Client: The target is undecaprenyl pyrophosphate synthetase from Methanocella.

Target sequence: MTGMLARQIAYRFYEKSMLRSIKGERVPKCIAVVVSDADLVDRPSTLKLASLAEWCTEMGVGELSIYVSTTEGSTVPGLADCIYQTLQGAGFPGKVVSPGKVRQLTGHKPLTVSLSIGYGGKHELTNALREIMEDVRAGKIQPKDIDEAMVEAHLIFRCEPDLFIRTGEERLSDFLIWQSVYSELYFTDVNWEEFRKVDLLRAIRDYQLRQRRFGK

Starting minibinder: MTREQRILLRLLIMDAMQNVDVDIALKIIDSEDLYADLMEFAKENMGKLSKASREAYEKVKKEEQ

A model of the two together, with the target as the first chain:
């Protein structure tokens, strides 16, 4: 058996063993994943977003939030359209959010997918707060009536992820500042190009083991 | 950013929005470094912060020592 073939067989065996371990315990209800637009430079890397959603579906995850960070506040031309077409074609419900545009995903698969590109987590939070303060200025609400539920109602991504997966070197403080307060954080040196199903399984298994240590 | 820092950030945002006039709140919200400006807001307005915010602030400062 060649070294390449043997490695593929070992990988599949490892995946099956990991999957068996995971299925015996509670999986995260909502997962958030951060990737960079620099990682989405070709069709295989973009198609992998749908693969990620399929892997989450297989595991019984209910919601997947994907955050595509952008460099210098701009996106690769056409990337948002490509991502939308990929997720829509894969049959997922949810939405794709880009600057000035919210596109609905109309599929029927059990996993809800929400993706943001070029609309940073800090930017989402500051826009939500600005909307609330405009309502205060208009006399629609009083400052003392502002609460966390009101802020969350103005966010585009309202799921508080149970598990937050960061690939590469992105800082958490730049994304999902509000939503990730109680998330289990999983940082991996595996970049998006090398990210495989087994890497998701490792993140979920790590989540499960952390839950044991906290009495869950 | 630690979990305690993230908790403090949310509490300080709420205090700033509830306890500051609209124009000042918008200036803080629009800042280049929201966390740094909220920490400065907390230091300057310690007596006006909620109990939860004061306790979270002290916990973060202890962890930084």
């Amino acid at each position: 058996m060649t070294g390449m073939l043997a490695r593929q067989i070992a990988y599949r065996f490892y995946e099956k063993s990991m999957l068996r371990s995971i299925k015996g315990e509670r999986v995260p209800k909502c997962i958030a994943v951060v990737v960079s637009d620099a990682d989405l430079v070709d069709r295989p890397s973009t198609l992998k977003l749908a693969s990620l959603a399929e892997w989450c579906t297989e595991m019984g995850v209910g919601e997947l939030s994907i955050y595509v960070s952008t460099t210098e506040g701009s996106t690769v031309p056409g990337l948002a359209d490509c991502i939308y077409q990929t997720l829509q074609g894969a049959g997922f419900p949810g939405k794709v959010v880009s600057p000035g545009k919210v596109r609905q995903l109309t599929g029927h698969k059990p996993l809800t997918v929400s993706l943001s590109i070029g609309y940073g987590g800090k930017h989402e939070l500051t826009n939500a707060l600005r909307e609330i303060m405009e309502d205060v200025r208009a006399g629609k609400i009083q400052p003392k009536d502002i609460d966390e539920a009101m802020v969350e109602a103005h966010l585009i991504f309202r799921c508080e992820p149970d598990l937050f997966i960061r690939t590469g070197e992105e800082r958490l403080s730049d994304f999902l500042i509000w939503q990730s307060v109680y998330s289990e954080l999983y940082f991996t040196d595996v970049n998006w190009e090398e990210f495989r199903k087994v890497d998701l399984l490792r993140a979920i298994r790590d989540y499960q083991l952390r839950q044991r240590r906290f009495g869950k | 950013m630690t979990r305690e820092q993230r908790i403090l950030l949310r509490l300080l945002i709420m205090d700033a929005m509830q306890n500051v006039d609209v124009d000042i709140a918008l200036k803080i919200i629009d800042s280049e470094d929201l966390y740094a400006d909220l920490m400065e807001f907390a230091k300057e307005n310690m007596g006006k912060l909620s109990k939860a915010s004061r306790e979270a602030y002290e916990k973060v400062k202890k962890e930084e020592q």

Consultant: All the structures and binding effects discussed here are predicted by computation, not measured.

Client: How does a variant with R6M, I7V and R10Y in the binder's first helix fare?

Consultant: It is disfavored by the calculation, so the starting design remains the incumbent, the best design so far. There, binder R6 lies against target L172, V181 and L185 and hydrogen-bonds to the V181 backbone, while binder I7 also touches V181. Binder R10 forms salt bridges with target E148 and E152, hydrogen-bonds to the W178 backbone and rests on W178 and V181. The variant cannot be placed reliably on the target. Losing the arginines' polar contacts is a plausible cause, but no single swap can be blamed.

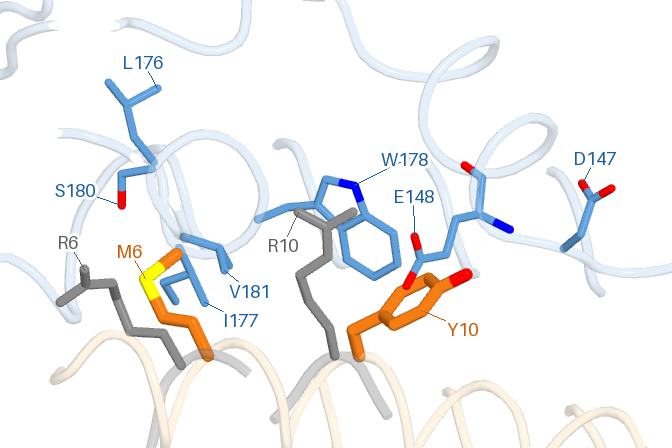
R10Y and R6M are laid onto the earlier pose near target E148, W178 and V181, with old side chains gray, new ones orange and target residues blue. Only one of the repeated predictions is pictured each time, with dashes for its possible hydrogen bonds; the text counts only contacts that most of the models share.

Client: What about R10L alone?

Consultant: The calculation disfavors it, and again finds no dependable bound arrangement. Leucine is hydrophobic, but its side chain can neither pair with target E148 and E152 nor donate a hydrogen bond to the W178 backbone. That suggests this site asks for more than a greasy surface.

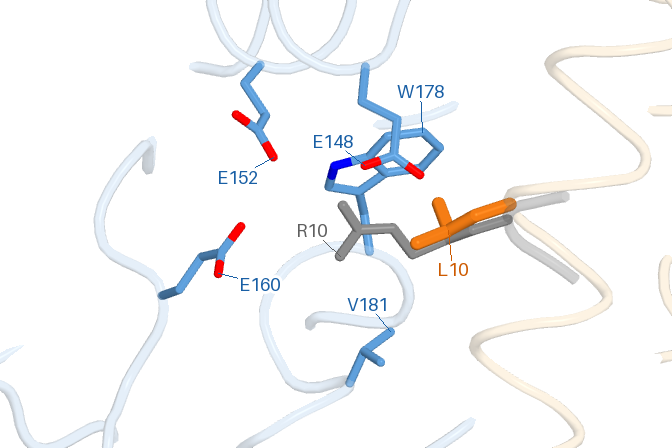
R10L is laid onto the earlier pose beside target E148, E152 and W178.

Client: And I13E, further along that helix?

Consultant: This swap is strongly disfavored. In the incumbent, binder I13 nestles against target L129 and W178. The variant has no trustworthy pose to inspect, but burying a carboxylate against those hydrophobic residues would probably strip it of water without offering a compensating charge.

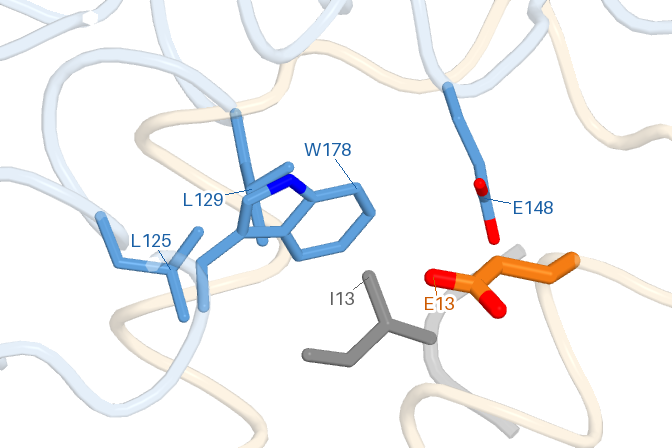
I13E is overlaid on the earlier pose near target L125, L129 and W178.

Client: What happens with R10D?

Consultant: It is disfavored by the calculation. Binder D10 still touches target W178, but the salt bridges and backbone hydrogen bond disappear, and binder M14 loses contact with target E148. A short, negative side chain seems a poor match for a site lined with glutamates.

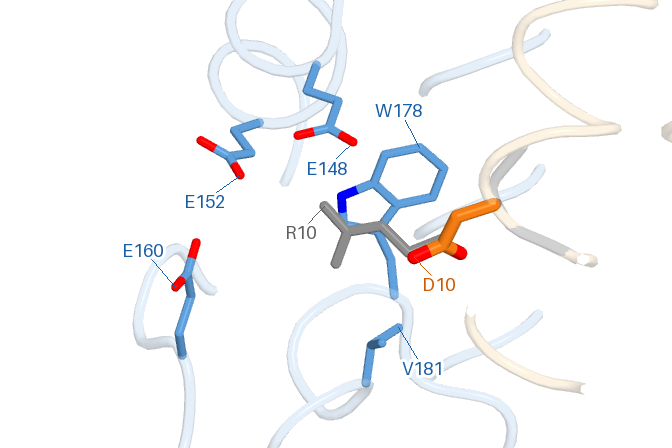
R10D is shown with target E148, E152, E160 and W178.

Client: How do A16M, M17L and Q18E do together in the first helix?

Consultant: The calculation favors them, and this variant becomes the incumbent. Binder position 16 has no steady target contact before or after. L17 keeps the methionine's contacts with target L129, M133 and I146, though not I132. Binder E18 only grazes target P143 and I146, where Q18 has a hydrogen bond to the I146 backbone. Elsewhere, a hydrogen bond to the target V181 backbone passes from binder R6 to R3. These contacts do not clearly explain the gain, which belongs to the swaps as a group.

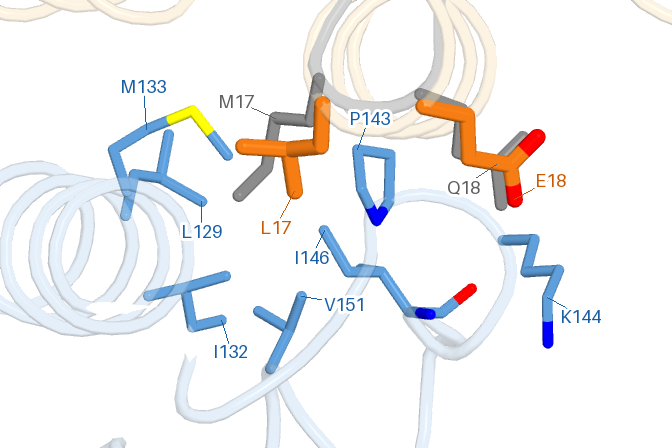
M17L and Q18E appear with target L129, I132, M133, P143 and I146.

Client: On that incumbent, what do R10K, L17A and L34Q do?

Consultant: Together they are heavily disfavored, and no reliable pose emerges. In the incumbent, binder R10 pairs with target E148, E152 and also E160. Binder L17 covers target L129, M133 and I146, and binder L34, in the third helix, brushes target L125 and T126. Lysine keeps the charge but lacks arginine's broad hydrogen-bonding group, alanine removes hydrophobic bulk, and glutamine adds polarity. Any of these could contribute.

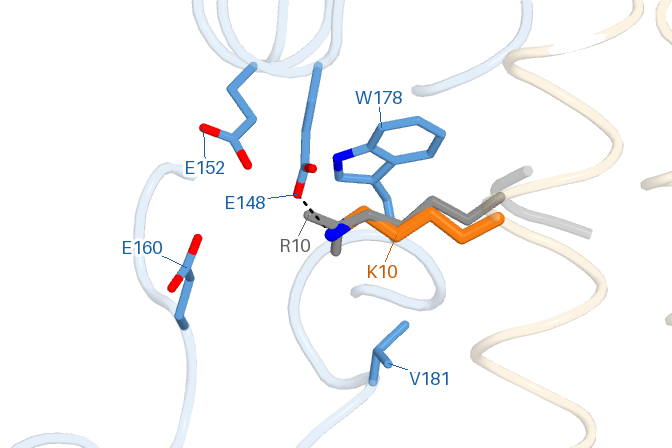
R10K is shown among target E148, E152, E160 and W178.

Client: How about M14K?

Consultant: The calculation disfavors it. Binder M14, in the first helix, lies across target I146, D147, E148 and W178, whereas K14 only skims I146 and D147. Binder L17 also loses target L129, although binder R6 gains target L172. The nearby acids might seem to invite lysine, but methionine's close fit apparently matters more here.

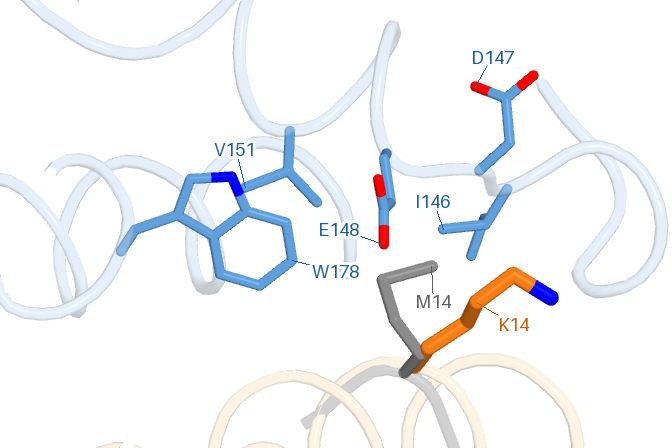
M14K is drawn beside target I146, D147, E148 and W178.

Client: What if L17M restores the original methionine?

Consultant: The calculation is about neutral, so L17 stays. Both side chains contact target L129, M133 and I146. Elsewhere, binder R6 gains target L185 while binder I7 loses target V181. Either hydrophobic residue seems to serve, which suggests M17L alone does not account for the earlier gain.

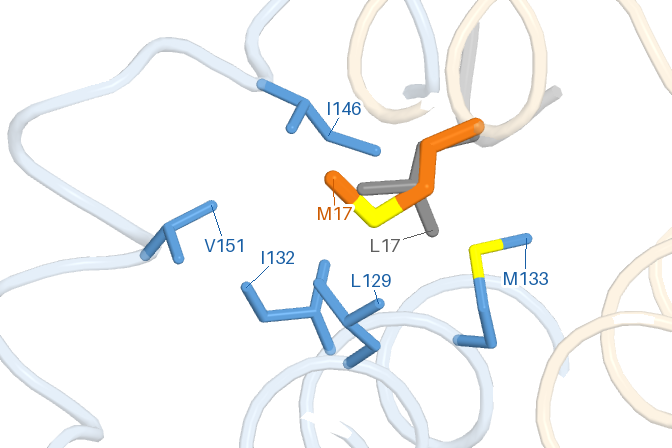
L17M appears against target L129, M133 and I146.

Client: What does L34F do in the third helix?

Consultant: It is favored by the calculation and is carried forward. Where leucine only just reaches target L125 and T126, binder F34 settles against T126 and L129. Other contacts appear too: binder M1 with target I177, binder I29 with target R130, and binder Y35 with target K122. The larger ring plausibly fills space that leucine leaves open and helps seat the binder along this target helix.

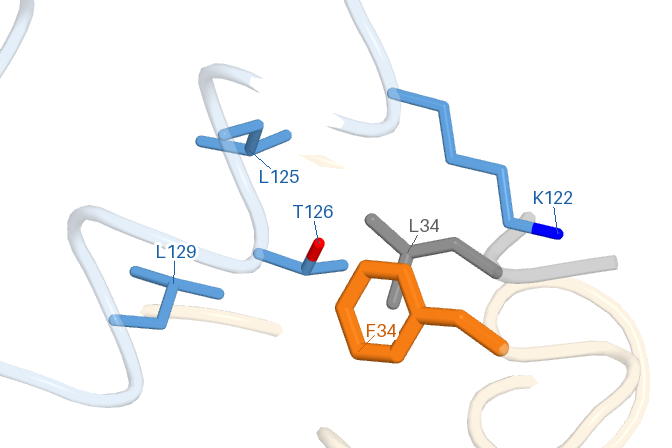
L34F is shown with target K122, L125, T126 and L129.

Client: And R10I on this background?

Consultant: That variant is disfavored. The binder shifts, and its I10 lies against target I146, D147, E148 and W178. Binder R6 takes over the salt bridges to target E148 and E152 and the hydrogen bond to the W178 backbone. Meanwhile binder M1 and R6 lose target I177, and binder R3 loses its hydrogen bond to the target S183 backbone. Another arginine moving in suggests how well that chemistry suits the site, but the rearrangement does not fully compensate.

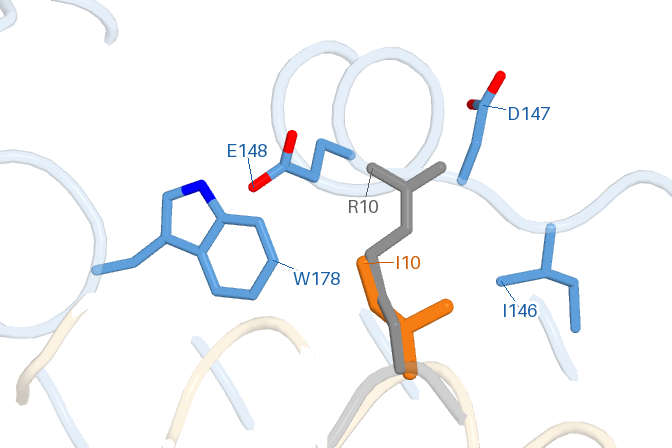
R10I is shown near target I146, D147, E148 and W178, with the old binder laid onto the new pose.

Client: How does L12V, in the first helix, compare?

Consultant: The calculation favors it, making it the new incumbent. Neither leucine nor valine here has a steady contact with the target. Elsewhere, binder R3 gains contact with target V181, and binder Y35 gains a hydrogen bond to the target K122 backbone. The effect may be indirect, through how the binder's helices sit together, but the contacts do not establish a cause.

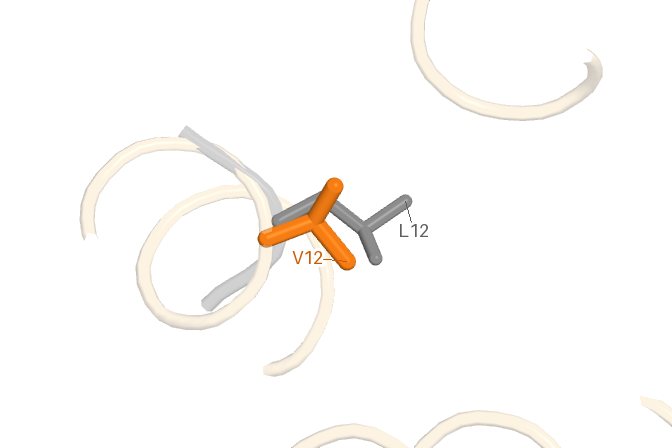
L12V is shown with no target residue close enough to be drawn.

Client: What about A25R in the second helix?

Consultant: It is disfavored by a wide margin. Binder R25 touches target M133, as alanine does, but surrounding contacts go: binder V22 with target V136, binder L26 with target R130, and binder F34 with target L129. A long, charged side chain may be hard to accommodate here, particularly facing a target helix that carries R130 and R137.

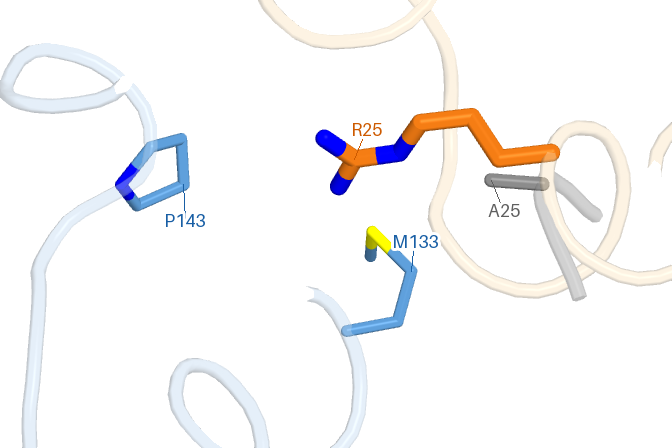
A25R is drawn with target M133 and P143.

Client: And A25I at the same position?

Consultant: This one comes out about level, and the incumbent keeps alanine. Binder I25 maintains the contact with target M133. Binder F34 again loses target L129, so that loss alone is unlikely to explain the arginine result. The position seems to tolerate some extra hydrophobic bulk without profiting from it.

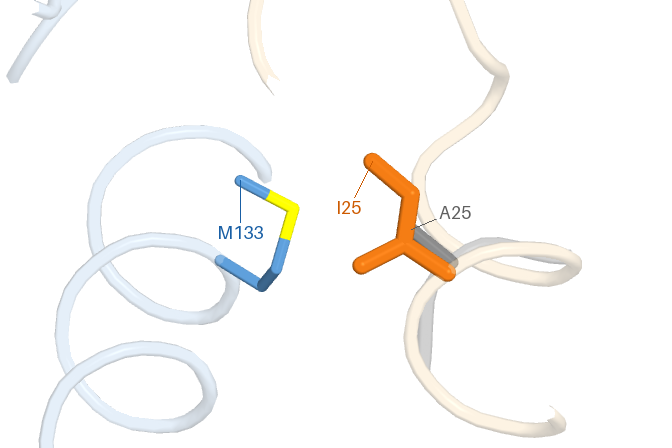
A25I appears beside target M133.

Client: What is the result for I13V?

Consultant: The calculation has no clear preference, so I13 stays. In the incumbent it contacts target L125, L129 and W178. Valine keeps L129 and W178, and binder R10 gains contact with target V181. Set beside I13E, this suggests that hydrophobic character matters more here than exact size.

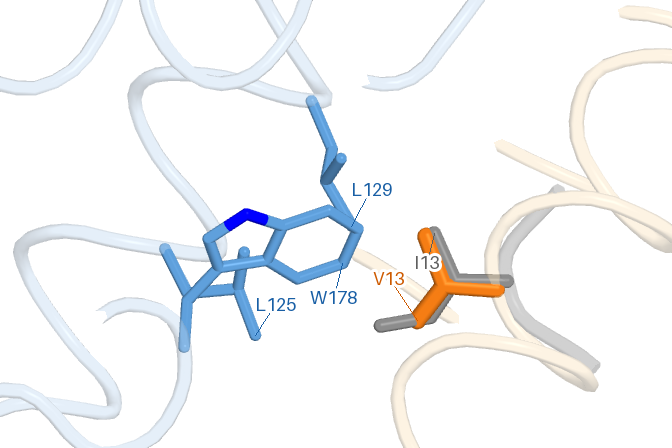
I13V is shown against target L125, L129 and W178.

Client: How does D23N fare in the second helix?

Consultant: It is neither favored nor disfavored to any clear degree, and D23 is kept. Binder D23 forms a salt bridge with target R137, while N23 makes only a glancing contact. That bridge seems to add little, perhaps because water competes for both charges.

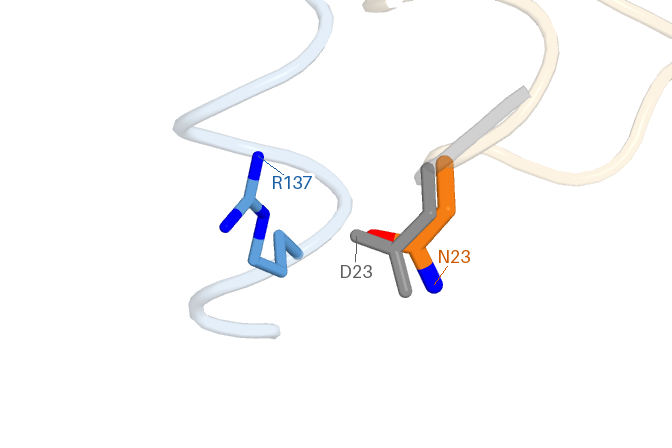
D23N is drawn next to target R137.

Client: Which design is best overall?

Consultant: The incumbent carrying L12V, A16M, M17L, Q18E and L34F. The calculation strongly favors it over the start, and its interface is predicted with confidence.

Final sequence: MTREQRILLRLVIMDMLENVDVDIALKIIDSEDFYADLMEFAKENMGKLSKASREAYEKVKKEEQ

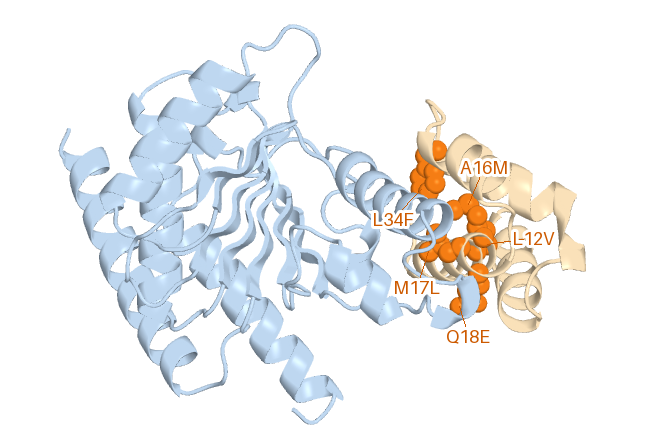
The whole final complex shows the target in pale blue and the binder in pale orange, with side chains that differ from the start as orange spheres.

Client: So what does this target want from a binder?

Consultant: The predictions favor arginine at binder position 10, pairing with target E148 and E152 and hydrogen-bonding to the W178 backbone. Beside it they favor a hydrophobic binder face over target L129, M133, I146 and W178: isoleucine or valine at 13, methionine at 14, and leucine or methionine at 17. Alanine or isoleucine suits binder position 25, and phenylalanine is preferred to leucine at 34, against target T126 and L129. Valine is favored at binder position 12 despite having no steady target contact.

Around that core, the modelled binder sets R3, R6 and I7 against target V181, and V22, L26 and I29 along the target helix bearing R130 and M133. Binder D30 pairs with target R130, and binder Y35 hydrogen-bonds to target K122 and D174. No variant isolates these residues, so their individual worth is uncertain, while the charge at binder position 23 appears dispensable.

The predictions argue against replacing binder R10 with a hydrophobic or acidic residue, and against putting charge into the hydrophobic face, as with glutamate at 13, lysine at 14 or arginine at 25.